The starting design is a 72-residue minibinder of three helices, modelled against a mostly helical face of an Abi-like protein from Actinomycetes. All structures and binding outcomes here are predictions, with no affinity measurements behind them.

Target: MPEKSLRARGSLRYEKPPLTVDALLTLLSERGLHFPDPDKAGRYLRHIGYYRLSPYTIPFQQRDRWPAHIFREGTTFEDVLDLYVFDRALRLLVTDALERVEVAVRAALTDHMSTAQSA

Starting binder: DDIEEAYDEAVRAVRRLARDARGPARREALRDFASALRELIRAFEEAEAEGADIREVLELLKRLLEVVERYL

Predicted complex (target, then binder):
């Protein structure tokens, strides 16, 4: 029943500190990600954080090598960054639209209730 | 304003992704986004028909889809 002992220590091991930017660059390079401009990549990794960036690495990984997270040949950090930037910009557009849809739905519900009562 | 800046940034990102569009991963990503964007536009068109005030953002989304599809 060794799993029970490991589970008891799981919260400490489960909450490892985040990798430093230098460690991240090394890890991603070992997985096949190219860094034409490592200083720029480091600045973006510091500002964005790998937690936010990591989902955008997945489309560029070799699926037959999963879960090793090996990148497809020729993949650069800029590929991952461009995908992140596109998605973030798209999310801003979508959020604006969703807020306006909510306003319209609330107004329609209010008008319906008022008309039904006023009669 | 904020949505116009977001649109411009999205377009620049698509163009950078498409610069070497011969890579299968880049093409796959753009295709997946085009598919998701098309479904989203359809849903928002229904909301606009029911009175939602989203004409401006919906137009920007349609123009963004056109940009993405140019590279597919």
């Amino acid at each position: 029943m060794p799993e029970k002992s490991l589970r008891a220590r799981g919260s400490l091991r489960y909450e490892k500190p985040p990798l430093t930017v230098d460690a991240l660059l090394t890890l991603l390079s070992e997985r096949g990600l190219h860094f034409p401009d490592p200083d720029k990549a480091g600045r973006y990794l510091r500002h964005i954080g790998y937690y936010r960036l990591s989902p955008y690495t997945i489309p560029f990984q070799q699926r037959d090598r999963w879960p090793a997270h090996i990148f497809r040949e020729g993949t650069t950090f800029e590929d991952v960054l461009d995908l992140y930037v596109f998605d973030r910009a798209l999310r801003l557009l979508v959020t604006d639209a969703l807020e306006r849809v909510e306003v319209a739905v609330r107004a329609a519900l209010t008008d319906h209730m008022s008309t039904a009562q006023s009669a | 304003d904020d949505i116009e800046e977001a649109y411009d940034e999205a377009v620049r990102a698509v163009r950078r992704l498409a610069r070497d569009a011969r890579g299968p991963a880049r093409r796959e990503a753009l295709r997946d986004f085009a598919s998701a964007l098309r479904e989203l536009i359809r849903a928002f068109e229904e909301a606009e028909a029911e009175g939602a005030d989203i004409r401006e953002v919906l137009e920007l989304l349609k123009r963004l889809l056109e940009v993405v599809e140019r590279y597919l």

All three binder helices meet a hydrophobic strip running from target Leu83 and Phe86 through Leu93 to Val101. At one end, binder Arg16, Arg26 and Glu28 form salt bridges with target Asp82, Asp79 and Arg72, respectively. Each variant is compared with its parent, the best design so far, and substitutions are always in the binder.

The first substitution is Ala29 to Gly, in helix 2, where alanine grazes target Leu83. The calculation disfavors it. No reliable pose emerges, perhaps because glycine loosens the helix.

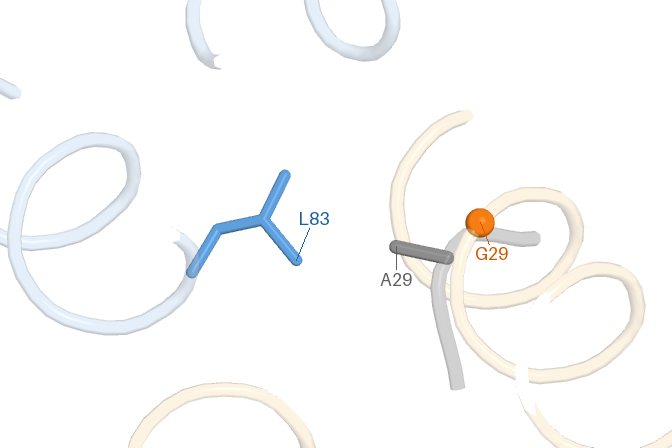
Ala29 to Gly beside target Leu83, with the old side chain gray, the new one orange and target residues blue. Each close-up shows one of several predicted models, with close polar atoms joined by dashes; a bond that most other predictions lack is treated as absent in the text.

In helix 1, Ala13 rests on target Val85 and Phe86. Changing Ala13 to Asp gives a large predicted loss. The binding mode becomes uncertain, probably because a carboxylate is costly to bury against hydrophobic residues and near target Asp82.

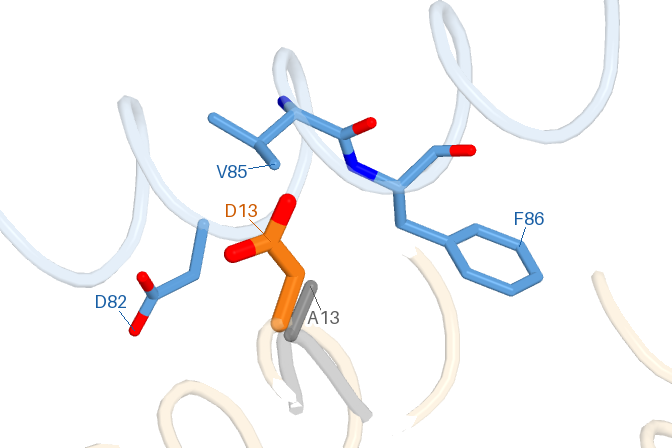
Ala13 to Asp, laid onto the parent's pose, with target Asp82, Val85 and Phe86.

Phe33 to Gln replaces a helix 2 ring that lies against target Leu83, Phe86 and Asp87. The predicted gain is large, and this variant becomes the parent. Glutamine keeps Leu83 and Phe86 but leaves Asp87, while binder Ala29 settles onto Leu83 and binder Leu40 onto target Leu90. A slimmer, polar side chain may suit this partly charged spot and let the helix seat more closely.

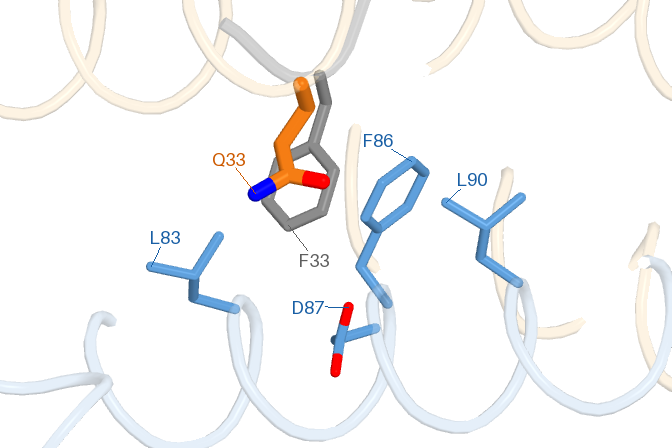
Phe33 to Gln with target Leu83, Phe86, Asp87 and Leu90.

Gln33 to Val then alters the same contact with target Leu83 and Phe86. It scores far below the parent. Valine touches only Phe86, and other contacts with target Leu83, Arg88 and Leu93 disappear. Being smaller than phenylalanine is apparently not enough, and glutamine's reach may matter.

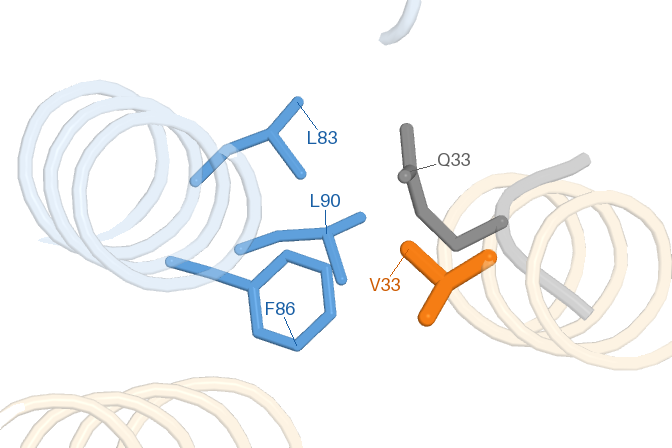
Gln33 to Val with target Leu83, Phe86 and Leu90.

One variant combines Tyr7 to His, Glu28 to Leu and Val57 to Met. In the parent, Tyr7 skims target Leu93, Glu28 skims Arg72, and Val57 in helix 3 sits on Leu93 and Ala97. The set is strongly disfavored by the calculation. Without a dependable pose or separate tests, the cause cannot be assigned.

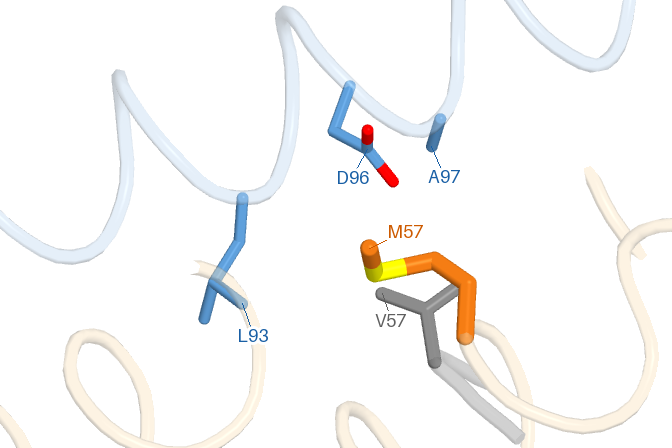
Val57 to Met with target Leu93, Asp96 and Ala97.

Phe44 in helix 2 covers target Val94, Ala97 and Leu98. Phe44 to His is predicted to be very harmful. Histidine retains only Ala97, and although binder Ala47 picks up target Val101, packing on Leu90 and Leu93 thins. The smaller, polar ring probably covers this hydrophobic patch poorly.

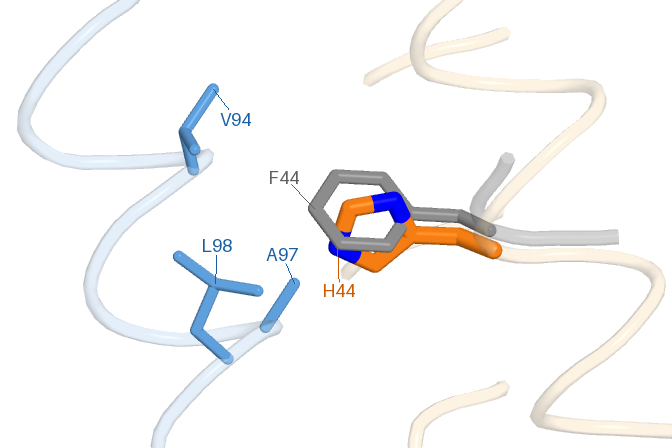
Phe44 to His with target Val94, Ala97 and Leu98.

Ala6 to Glu puts a charge where helix 1 meets target Leu92 and Leu93. A large predicted loss follows. Glutamate still touches both, and binder Asp53 gains a backbone hydrogen bond to target Arg100. The likely cost is stripping water from a charge held against leucines.

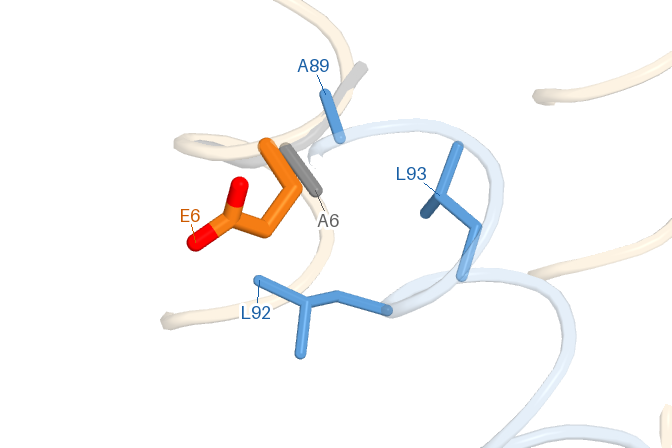
Ala6 to Glu with target Ala89, Leu92 and Leu93.

Glu9 to Gln, Ala29 to Asp and Gln33 to Leu arrive together. Glu9 lies on target Val85 and Ala89 and pairs with Arg88, Ala29 touches Leu83, and Gln33 touches Leu83 and Phe86. This variant falls far below the parent in the calculation. The binder docks differently, with Leu33 on target Val94 and neither Gln9 nor Asp29 in lasting contact. A charge facing Leu83 could contribute, but is not tested alone.

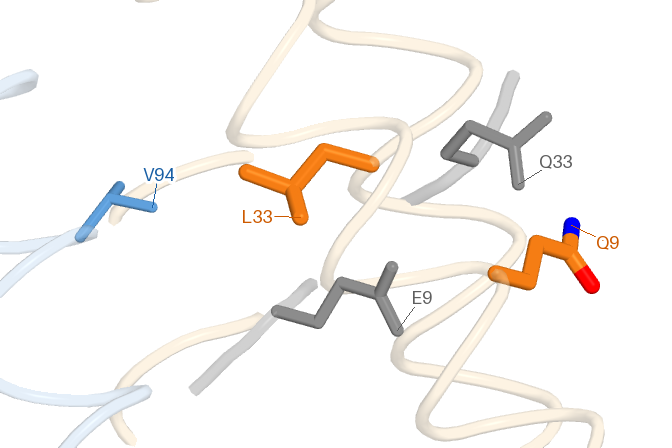
Gln33 to Leu and Glu9 to Gln, with the old binder laid onto the new pose and target Val94 drawn.

Another combination is Leu17 to Met, Arg19 to Gln and Leu64 to Tyr. Leu17 lies across target Asp79, Asp82 and Leu83, Arg19 is in a loop clear of the target, and Leu64 meets Phe86. The calculation strongly disfavors the trio. No trustworthy pose results, so crowding by tyrosine near Phe86 is only a guess.

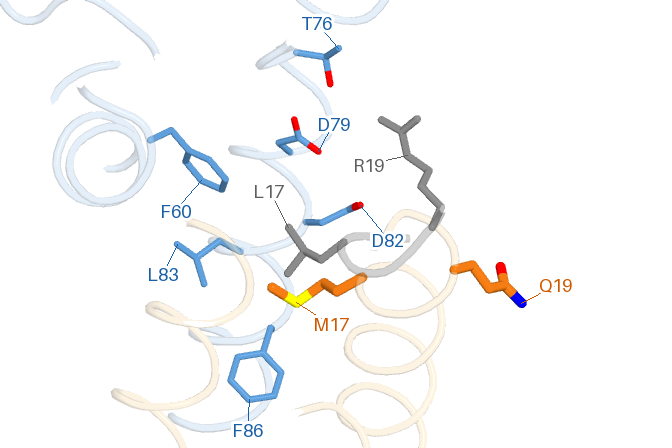
Leu17 to Met and Arg19 to Gln, with target residues including Asp79, Asp82 and Leu83.

Ala52 to Ile, Leu60 to Ile and Leu64 to Ile change a loop residue on target Val101 and helix 3 residues that brush Leu93 and rest on Phe86, respectively. Together they bring a large predicted loss. Ile52 adds target Ala104, Ile60 engages Leu93 and Ile64 adds Leu90, but binder Leu37 and Leu40 leave Leu90, and Phe44 leaves Val94. The new packing may come at the expense of helix 2's seating.

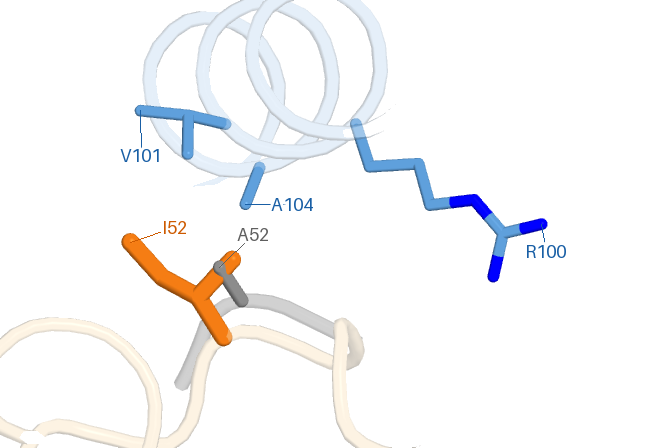
Ala52 to Ile with target Arg100, Val101 and Ala104.

Ala10 to Ser adds a hydroxyl where helix 1 presses on target Phe86. The result scores far below the parent. Serine keeps that contact and binder Arg26 gains a salt bridge to target Asp82, but binder Leu17 leaves Asp79 and binder Arg16 nears the like charge of target Lys40. A buried hydroxyl may be enough to shift the helix.

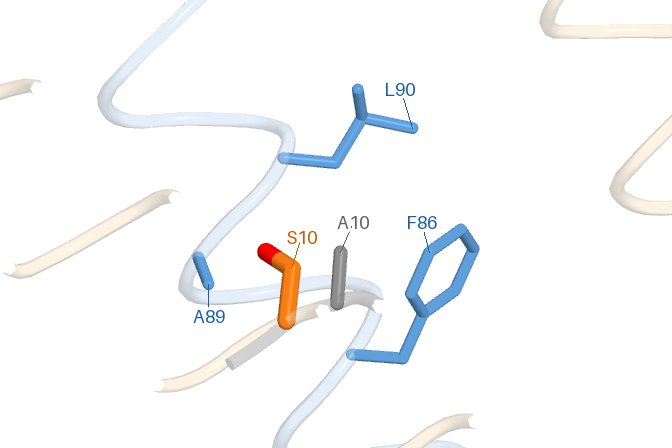
Ala10 to Ser with target Phe86, Ala89 and Leu90.

Leu17 to Gln comes with Leu60 to Ile and Val68 to Trp. Leu17 spans target Asp79, Asp82 and Leu83, Leu60 grazes Leu93, and Val68 touches Phe86. The combination is predicted to be very harmful. The pose is unresolved, and either lost hydrophobic packing or tryptophan's bulk could be responsible.

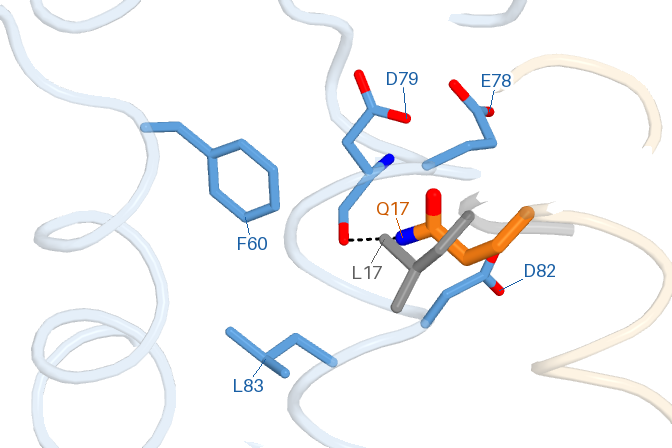
Leu17 to Gln, with target residues including Asp79, Asp82 and Leu83.

Val57 to Ala trims the helix 3 side chain on target Leu93 and Ala97. This gives a predicted loss. Alanine only skims these residues and Asp96. Binder Leu60 moves onto Leu93, but apparently does not make up for the missing methyl groups.

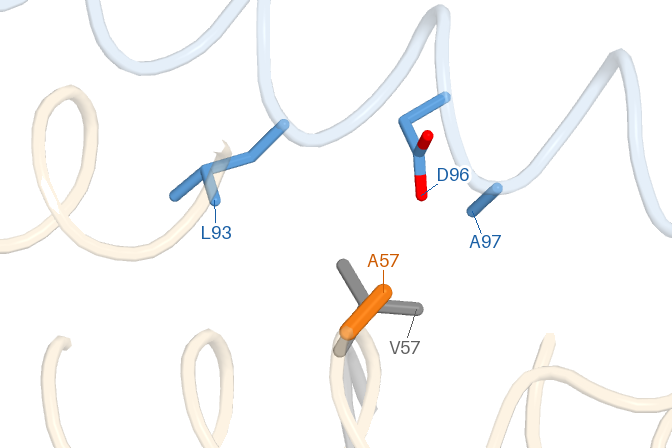
Val57 to Ala with target Leu93, Asp96 and Ala97.

Asp8 to Glu, Leu40 to Ile and Glu50 to Ala are made together. Only Leu40 has steady target contacts, with Leu90 and Val94. The calculation favors this variant, which becomes the parent with all three substitutions. Ile40 keeps Val94, both it and binder Leu37 are off Leu90, and Glu8 and Ala50 stay clear of the target. The contacts do not explain the gain, though glutamate and alanine may help by stabilizing helices.

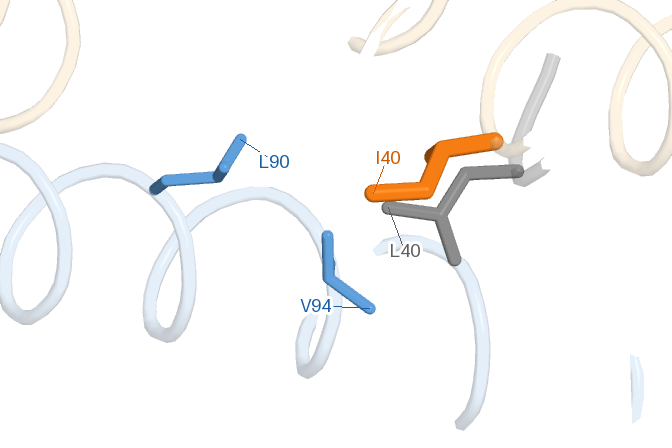
Leu40 to Ile with target Leu90 and Val94.

Glu28 to Asp, Ala29 to Ile and Val68 to Tyr alter a salt bridge to target Arg72, a light touch on Phe60 and packing on Phe86, respectively. The predicted loss is large. Asp28 loses the bridge, Ile29 meets target Pro59 and Phe60, and Tyr68 stays on Phe86. Contacts grow near target Arg100 and Val101, while binder Ala25 leaves Phe60 and helix 1 loses contacts with Ala89 and Leu93. The added bulk may tilt the binder, though no substitution is isolated.

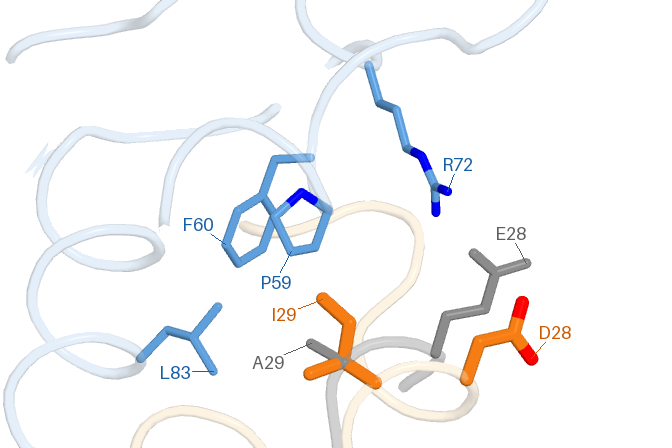
Ala29 to Ile and Glu28 to Asp with target Pro59, Phe60, Arg72 and Leu83.

Glu9 to Thr replaces the helix 1 residue that lies on target Val85 and Ala89 and pairs with Arg88. It is predicted to be harmless, scoring about level with the parent, which is retained. Threonine keeps only Ala89, suggesting that the salt bridge is dispensable.

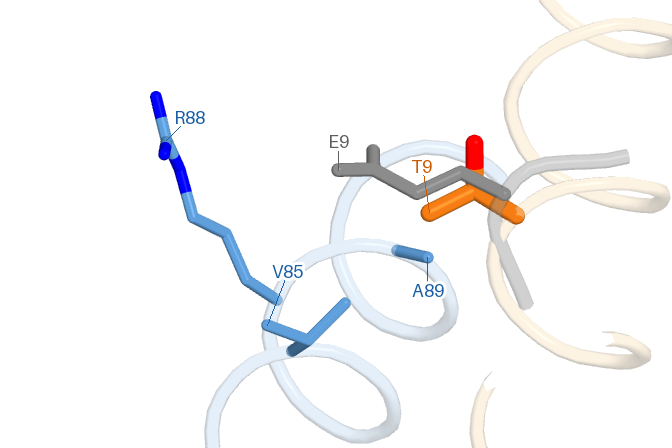
Glu9 to Thr with target Val85, Arg88 and Ala89.

Glu9 to Asp shortens that same side chain over target Val85, Arg88 and Ala89 while keeping its charge. It scores below the parent. Aspartate scarcely reaches Ala89 and forms no bridge, and binder Leu17 leaves target Asp79. Since threonine manages without the bridge, weaker packing or an unpaired charge is the likelier cause.

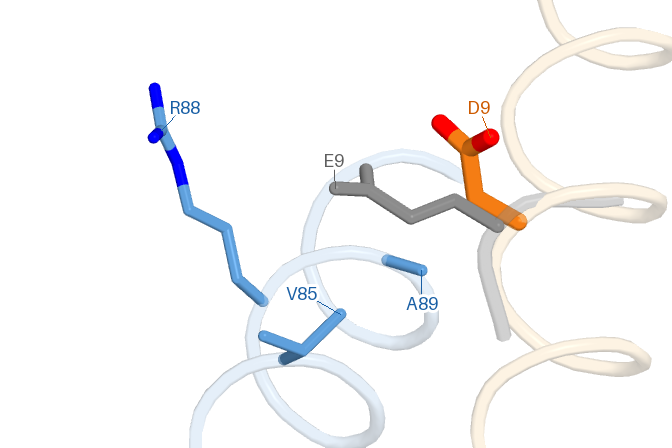
Glu9 to Asp with target Val85, Arg88 and Ala89.

Glu28 to Phe, Phe44 to Ser and Asp53 to Asn are combined. Glu28 pairs with target Arg72, Phe44 covers Val94, Ala97, Leu98 and Val101, and Asp53 grazes Arg100. The variant is strongly disfavored by the calculation. Phe28 and Ser44 hold no steady contact, Asn53 still grazes Arg100, and binder Ile54 leaves Ala97. Losing Phe44 is a plausible cause given the histidine result, though the other substitutions may contribute.

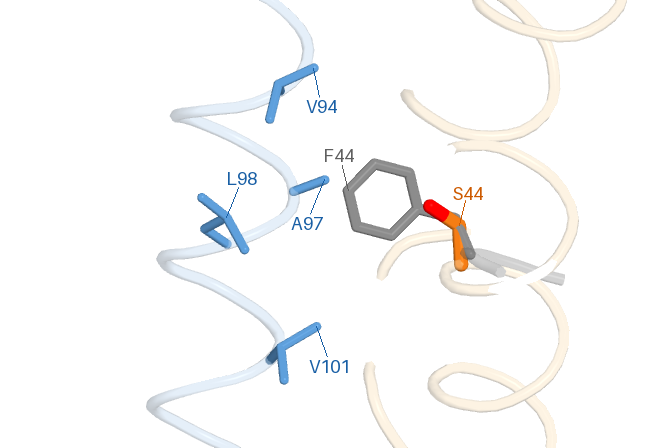
Phe44 to Ser with target Val94, Ala97, Leu98 and Val101.

The best design carries Phe33 to Gln together with Asp8 to Glu, Leu40 to Ile and Glu50 to Ala. It scores far above the start, and its predicted interface is confident.

Final binder: DDIEEAYEEAVRAVRRLARDARGPARREALRDQASALREIIRAFEEAEAAGADIREVLELLKRLLEVVERYL

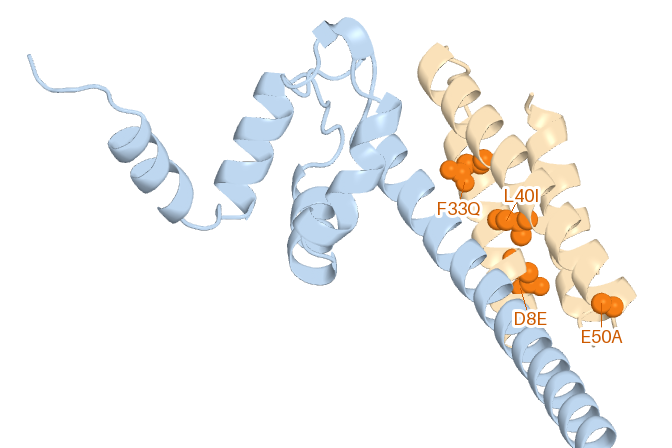
The final complex, with the target pale blue, the binder pale orange and side chains that differ from the start as orange spheres.

The predictions favor a binder that covers the target's hydrophobic strip with closely fitting side chains. Alanine suits binder positions 6, 10 and 13, facing target Leu92, Leu93, Val85 and Phe86, and is preferred to glycine at 29. Phe44 supplies a large nonpolar ring for target Val94, Ala97, Leu98 and Val101, and Val57 fills the space at Leu93 and Ala97. Position 33, beside target Leu83 and Phe86, favors long, slim, polar glutamine over phenylalanine or valine.

At the rim, position 9 accepts glutamate or threonine more readily than aspartate. The salt bridges from binder Arg16, Arg26 and Glu28 remain in the best model, as does packing by Leu17, Leu64 and Val68, but none is tested alone. The calculations argue against charges or hydroxyls at the helix 1 alanines and against shrinking Phe44 or Val57. On the weaker evidence of combined substitutions, they also discourage large aromatic residues at 64 and 68, next to target Phe86.